The target was a DUF2190 domain-containing protein from Sphingomonadales.

Target sequence: MARSARRSRGFMVVSTFTAAPAITGTAQVGQTLTGSNGTIAGGVFASRRWFRDGVVIAGATAATYVVQAADVGKRISQEVTATVTATGGNVSKLSATTAIVIA

Starting minibinder sequence: SEEEEDRRLESIDPEAATPDELEAAQQRIFELLQRLRARGLSSPAAKARKKRLIRLMEKFEAELQRKNAQ

Backbone model:
């Protein structure tokens, strides 16, 4: 569902996440976490960021994230940003967090 | 079969694929990784497959980001 139908009047199609991004993998140092994009009505994937206890992890923008020692005792989440097809604007959605990272 | 699906995903040329095709492939890889984790990584073959799927996921993501920046 990458494109939405255009409306001729009275309505604007706004992209919304119909399923949130998710994370799979073990929250343990050295393990690789993999993110899903979620489901985006009326938009297309643009980018991804990973977070440690709600703080962006600089440079972590790939589909995967290798758990670091700095993550121990904290929870990892990811945010997917999509471009809304009808407007060209951006919308974002945060995943649920992982379990508390262990060493 | 999972082998046939892995070969299909591996055959995708990211530069030639559309963003929709790459996103669909990423979703499928995520599902395969979830199944693989649920079964456990007990054999060298399972561990090798996990590494291949992760590399594909990263490859498709990098191309998606490149296409979006254009």
């Amino acid at each position: 569902m990458a494109r939405s139908a255009r409306r001729s009047r009275g309505f604007m199609v706004v992209s919304t996440f119909t399923a949130a991004p998710a994370i799979t993998g073990t929250a343990q140092v050295g393990q690789t976490l993999t993110g899903s994009n979620g489901t985006i009505a009326g938009g297309v994937f643009a980018s991804r960021r990973w977070f440690r206890d709600g703080v962006v992890i600089a440079g972590a923008t790939a589909a995967t994230y290798v758990v670091q020692a700095a993550d121990v005792g904290k929870r990892i989440s990811q945010e997917v940003t999509a471009t809304v097809t009808a407007t060209g604007g951006n919308v974002s959605k945060l995943s649920a967090t992982t379990a508390i990272v262990i060493a | 079969s999972e082998e046939e699906e892995d070969r299909r995903l591996e055959s995708i040329d990211p530069e030639a694929a559309t963003p929709d095709e790459l996103e669909a492939a990423q979703q499928r890889i995520f599902e395969l990784l979830q199944r693989l984790r649920a079964r456990g990584l007990s054999s060298p073959a399972a561990k090798a497959r996990k590494k291949r799927l992760i590399r594909l996921m990263e490859k498709f993501e990098a191309e998606l980001q490149r296409k979006n920046a254009q």

Every structure and every verdict on binding here was computed, and none was measured in an experiment.

The first step, E61D, was predicted to be severely damaging. Glu61, on the binder's third helix, formed a salt bridge with target Arg48 and lay against target Phe45 and Ala63. Aspartate kept the charge but was one methylene shorter, and the variant could not be placed on the target with confidence. In this starting context, the shorter reach may have been insufficient.

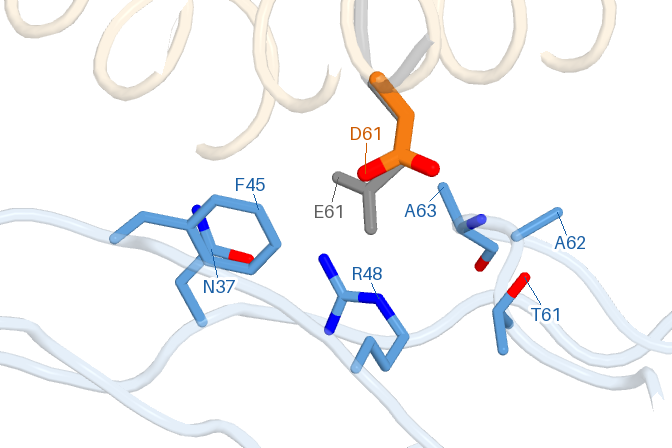
E61D overlaid on the earlier pose, with the old side chain gray, the new one orange, and target residues including Phe45, Arg48 and Ala63 blue. These views use one predicted model apiece and draw its polar contacts as dashes; the text counts only contacts that most of the models share.

I54T ranked far lower than the starting design, which remained the baseline. Binder Ile54, also on the third helix, had rested on target Thr32. Threonine preserved the branching but offered less nonpolar surface, which may explain why no reliable complex emerged.

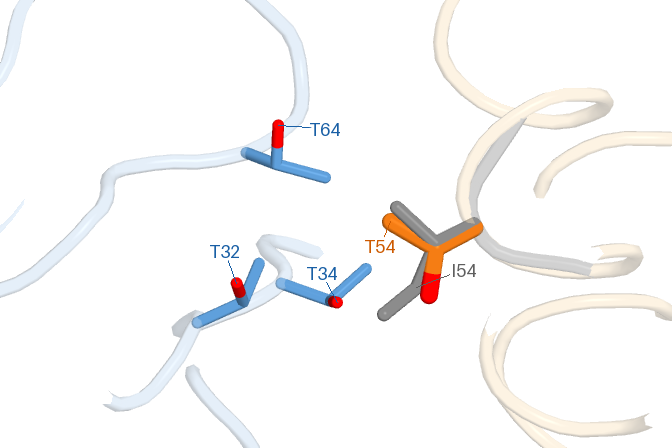
I54T superimposed on the earlier pose, near target Thr32, Thr34 and Thr64.

On the binder's second helix, E23F was predicted to be very harmful. Glu23 had hydrogen-bonded to the backbone of target Phe45 and leaned against that residue. Phenylalanine could not make the bond, and its rigid ring may have been hard to accommodate, but the modelled arrangement was too uncertain to tell.

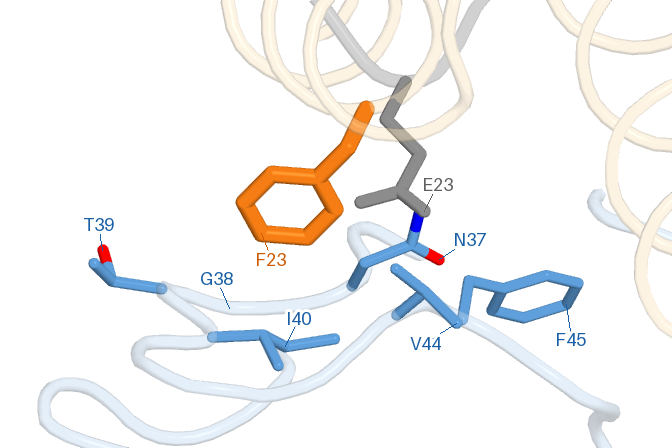
E23F beside target Asn37, Ile40, Val44 and Phe45.

E23M, at the same position, was predicted to be advantageous and became the baseline. Methionine also gave up the backbone hydrogen bond, but it settled against target Val44 and Phe45, suggesting that a flexible nonpolar chain fitted where a ring did not. Elsewhere, binder Pro19 reached target Val44 and binder Asn68 gained a hydrogen bond to target Thr83. Binder Ile54 lost touch with target Thr32, and binder Gln65 lost its bond to the backbone of target Thr61.

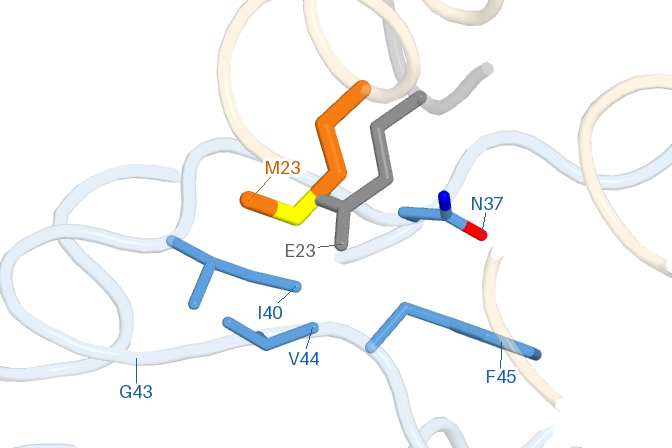
E23M with target Asn37, Ile40, Val44 and Phe45.

K50N ranked higher than that baseline and was carried forward with E23M. Lys50, on the binder's third helix, had only grazed target Gln31 and Thr32, and asparagine made no persistent contact, so the benefit was probably indirect. Binder Arg37 traded its contact with target Gly25 for hydrogen bonds to target Thr34 and the Thr24 backbone, while binder Ile54 returned to target Thr32. Removing a long, positive side chain may have let these residues settle differently.

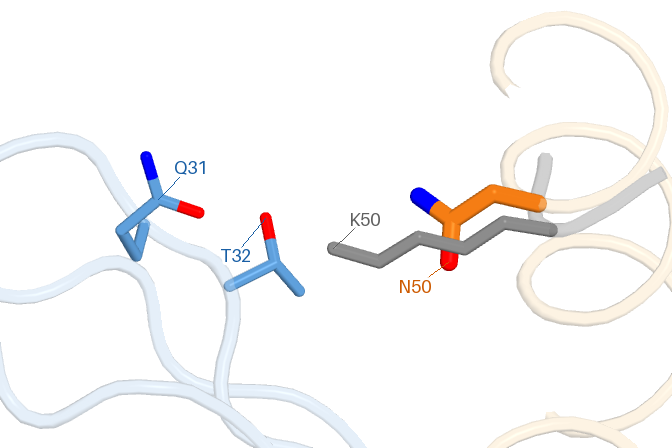
K50N near target Gln31 and Thr32.

R37L was expected to reduce affinity and was set aside. From the binder's second helix, Arg37 had lain against target Thr24 and hydrogen-bonded to target Thr34 and the backbones of Thr24 and Thr32. Leucine merely contacted target Gly25. This polar patch apparently suited a long side chain with several hydrogen-bond donors better than a short hydrocarbon.

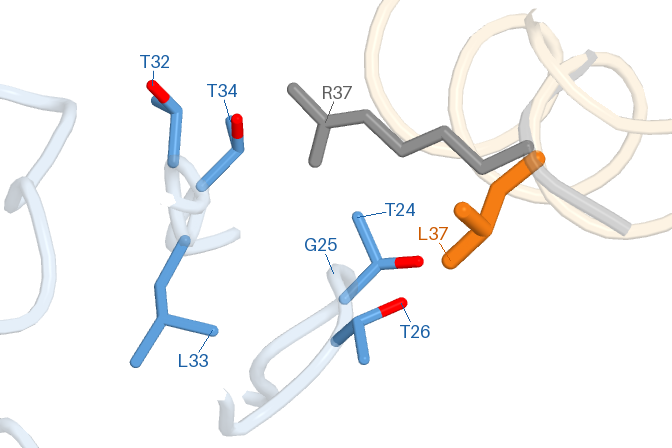
R37L among target Thr24, Gly25, Thr32 and Thr34.

E61D came up again, now alongside E23M and K50N, and this time it ranked far higher and joined the baseline. Binder Asp61 kept the salt bridge to target Arg48, the contact with target Ala63 and a hydrogen bond to the Ala63 backbone that glutamate had by then acquired, but it no longer touched target Phe45. Binder Met23, Arg37 and Met57 gained contacts with target Asn37, Gly25 and Ala63, respectively. Binder Pro19 and Met23 left target Val44, and binder Ile54 left target Thr64.

The shorter acid may have allowed both helices to seat differently once the earlier changes were present. The contacts alone did not account for the reversal, but it showed how strongly the verdict on a change could depend on the surrounding sequence.

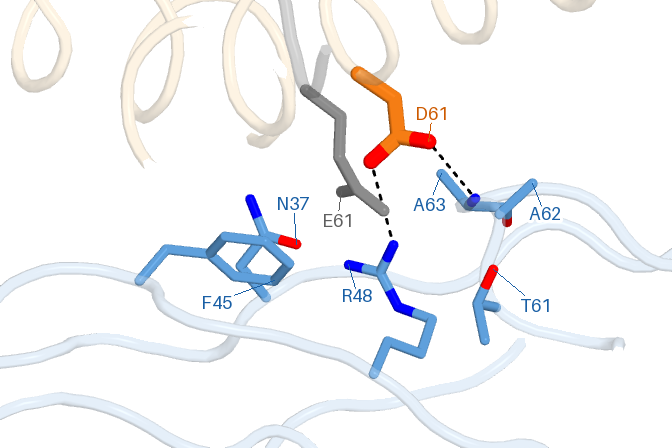
E61D facing target Phe45, Arg48, Thr61 and Ala63.

F30H was predicted to be strongly damaging against the new baseline. Phe30, on the binder's second helix, spread across target Ala22, Ile23, Thr24, Thr34, Gly35 and Ser36. Histidine no longer reached Thr34 or Gly35, and binder Met23, Met57 and Gln65 lost their respective contacts with target Asn37, Thr34 and Phe45. A smaller, more polar ring seemed to cover this patch poorly and loosen distant parts of the interface too.

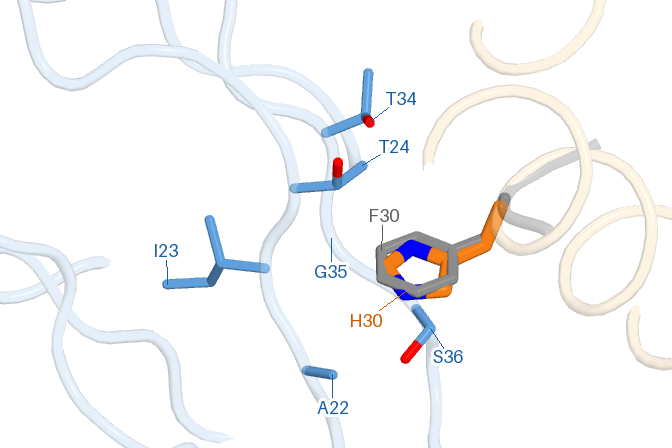
F30H against target Ala22, Ile23, Thr24, Thr34, Gly35 and Ser36.

M57E was expected to reduce affinity sharply. Met57, on the binder's third helix, had spanned target Thr34 and Ala63, and with glutamate there the binder found no convincing position. Bringing a charge against those methyl-bearing residues probably meant shedding water without a compensating partner.

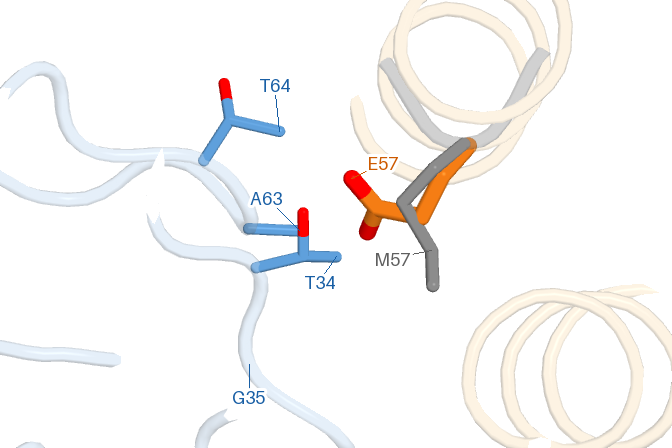
M57E laid onto the earlier pose, beside target Thr34 and Ala63.

The next step, Q26L, ranked far below the baseline. Gln26, on the binder's second helix, had hydrogen-bonded to target Asn37. Leucine was of roughly similar size but had no donor or acceptor in its side chain, and the modelled complex became unreliable, hinting that this polar pairing helped to locate the helix.

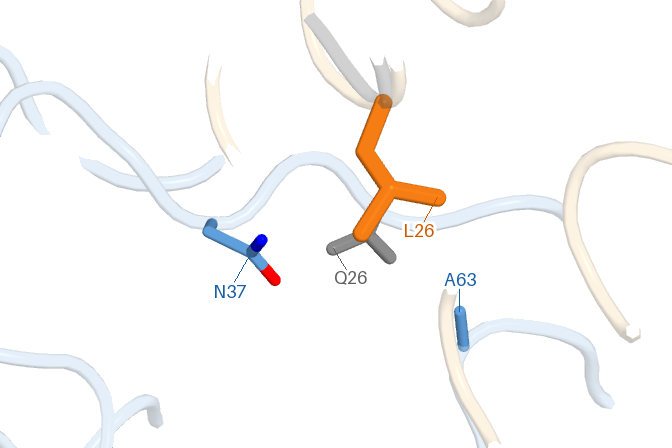
Q26L overlaid on the earlier pose, with target Asn37 and Ala63.

D61Y was predicted to be highly harmful. Binder Asp61 had linked target Arg48 with the backbone of target Ala63, whereas the tyrosine variant had no well-defined binding mode. The missing charge, the added bulk or both could have been responsible.

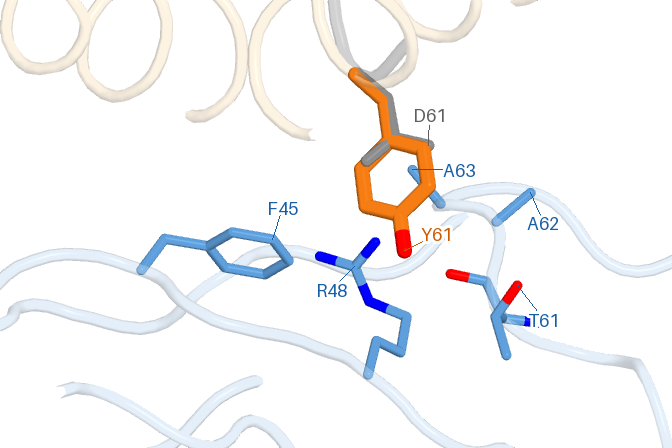
D61Y placed on the earlier pose, near target Phe45, Arg48 and Ala63.

Q34M was predicted to be tolerated, with no clear gain, so the baseline kept glutamine. Both side chains reached from the binder's second helix to lie against target Thr24. That contact apparently did not depend on the amide group.

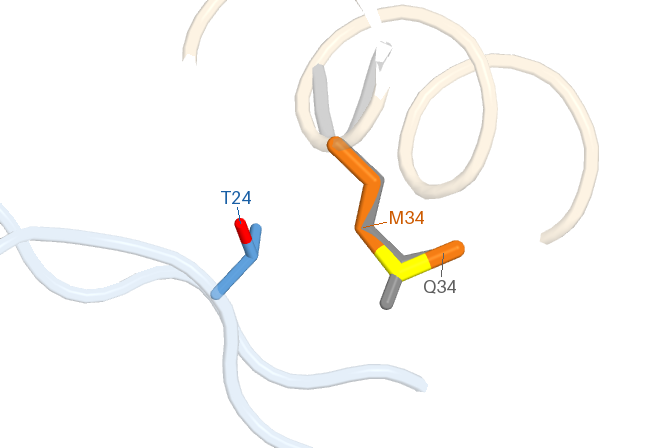
Q34M next to target Thr24.

E58D ranked about level with the baseline and was not adopted. Glu58, on the binder's third helix, touched target Thr64 and hydrogen-bonded to it, and aspartate did both as well. The length of the acid seemed to matter much less here than at binder position 61.

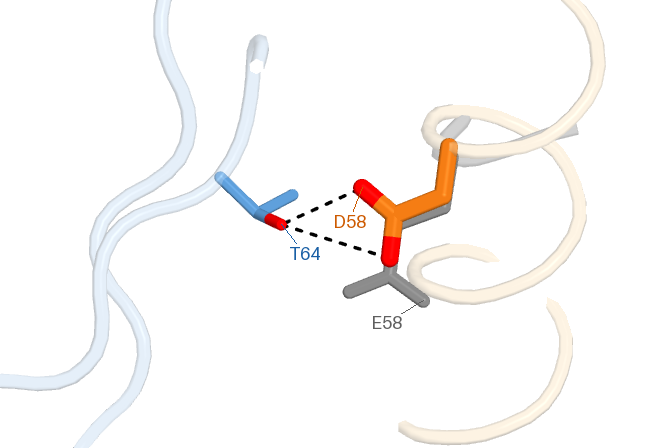
E58D beside target Thr64.

A large drop in affinity was expected for L64F. Leu64, toward the end of the binder's third helix, had nestled against target Phe45. Although two aromatic rings can pair favorably, this variant yielded no trustworthy complex, perhaps because the larger, flatter side chain did not fit the space leucine had occupied.

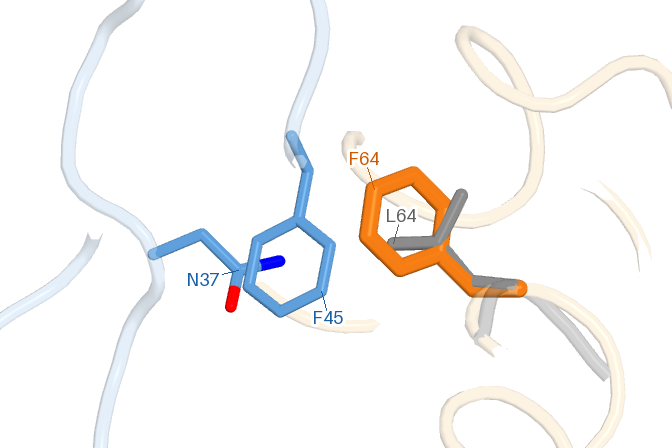
L64F superimposed on the earlier pose, with target Asn37 and Phe45.

E58R ranked lower than the baseline. Like glutamate, binder Arg58 contacted target Thr64 and hydrogen-bonded to it, so the local contacts did not explain the decline. Farther away, binder Met23 lost target Asn37 and binder Gln65 lost target Phe45, suggesting that the longer, oppositely charged side chain shifted the binder's seating.

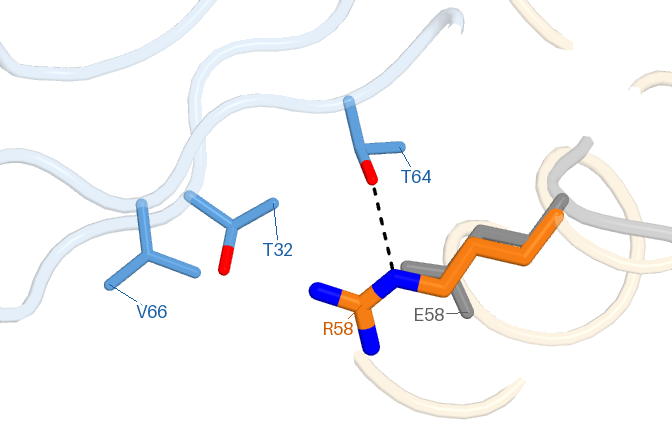
E58R near target Thr32, Thr64 and Val66.

F30N was predicted to be severely harmful. Binder Phe30 had bridged two target segments, Ala22 to Thr24 and Thr34 to Ser36, and with a small amide in its place the binder's position became uncertain. Together with the histidine result, this pointed to a need for a broad nonpolar face.

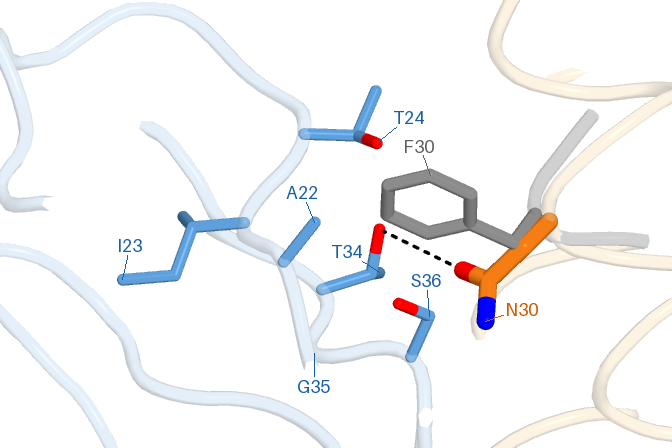
F30N laid onto the earlier pose, by target Ala22 to Thr24 and Thr34 to Ser36.

Q34K was predicted to be harmless but offered no advantage, and the baseline stood. Binder Gln34 had rested on target Thr24, whereas lysine only brushed it. Since the ranking hardly moved, that contact probably contributed little.

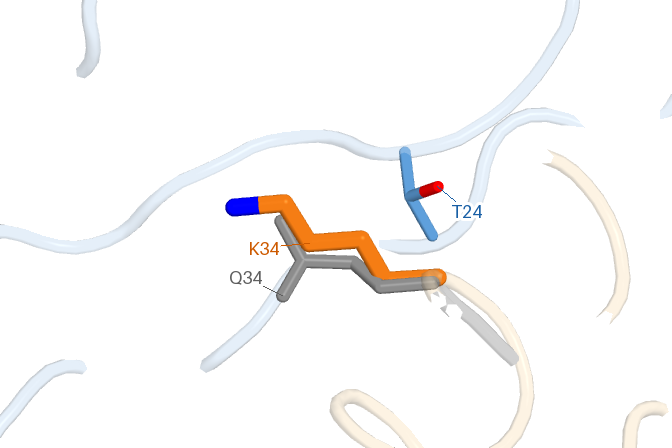
Q34K alongside target Thr24.

M57W ranked far lower than the baseline. Binder Met57 had fitted against target Thr34 and Ala63, but the tryptophan variant could not be positioned reliably. With both a charged chain and a bulky ring disfavored, this site appeared to need something slim as well as nonpolar.

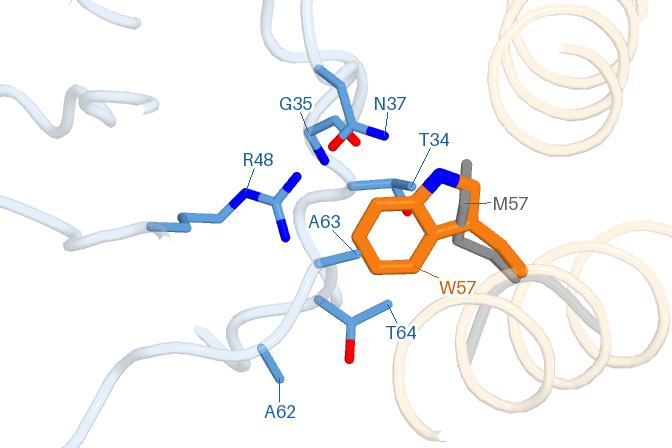
M57W overlaid on the earlier pose, among target Thr34, Gly35, Ala63 and Thr64.

The best design overall carried E23M, K50N and E61D. It ranked far higher than the starting design, and its interface was predicted with confidence.

Final sequence: SEEEEDRRLESIDPEAATPDELMAAQQRIFELLQRLRARGLSSPAAKARNKRLIRLMEKFDAELQRKNAQ

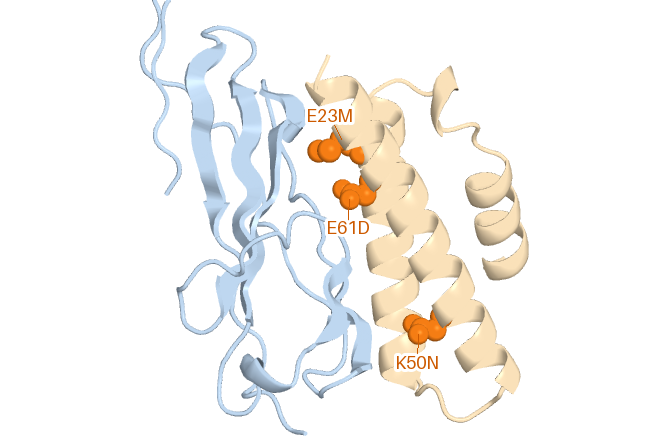
The whole final complex, with the target pale blue, the binder pale orange and the side chains changed by E23M, K50N and E61D as orange spheres.

For this target, the predictions favored two helices presenting closely fitted nonpolar side chains among polar anchors. On the binder's second helix, they preferred phenylalanine at position 30 across the target's Ala22 to Thr24 and Thr34 to Ser36 segments, and a flexible methionine at 23 against target Asn37, Ile40 and Phe45. They also favored a hydrogen-bonding glutamine at 26 for target Asn37 and a long, polar arginine at 37 beside target Thr24 and Gly25.

On the third helix, they favored isoleucine at 54 for target Thr32, methionine at 57 for target Thr34 and Ala63, and leucine at 64 for target Phe45. Position 61 did best with an acid facing target Arg48, with aspartate preferred only once Met23 and Asn50 were present. Either acid served at 58 opposite target Thr64, position 34 accepted both replacements tried, and asparagine outranked lysine at 50 without a lasting contact of its own.

The predictions argued against aromatic rings at binder positions 23, 57, 61 and 64, smaller polar residues at 30 and 54, leucine at 26 or 37, a negative charge at 57 and arginine at 58.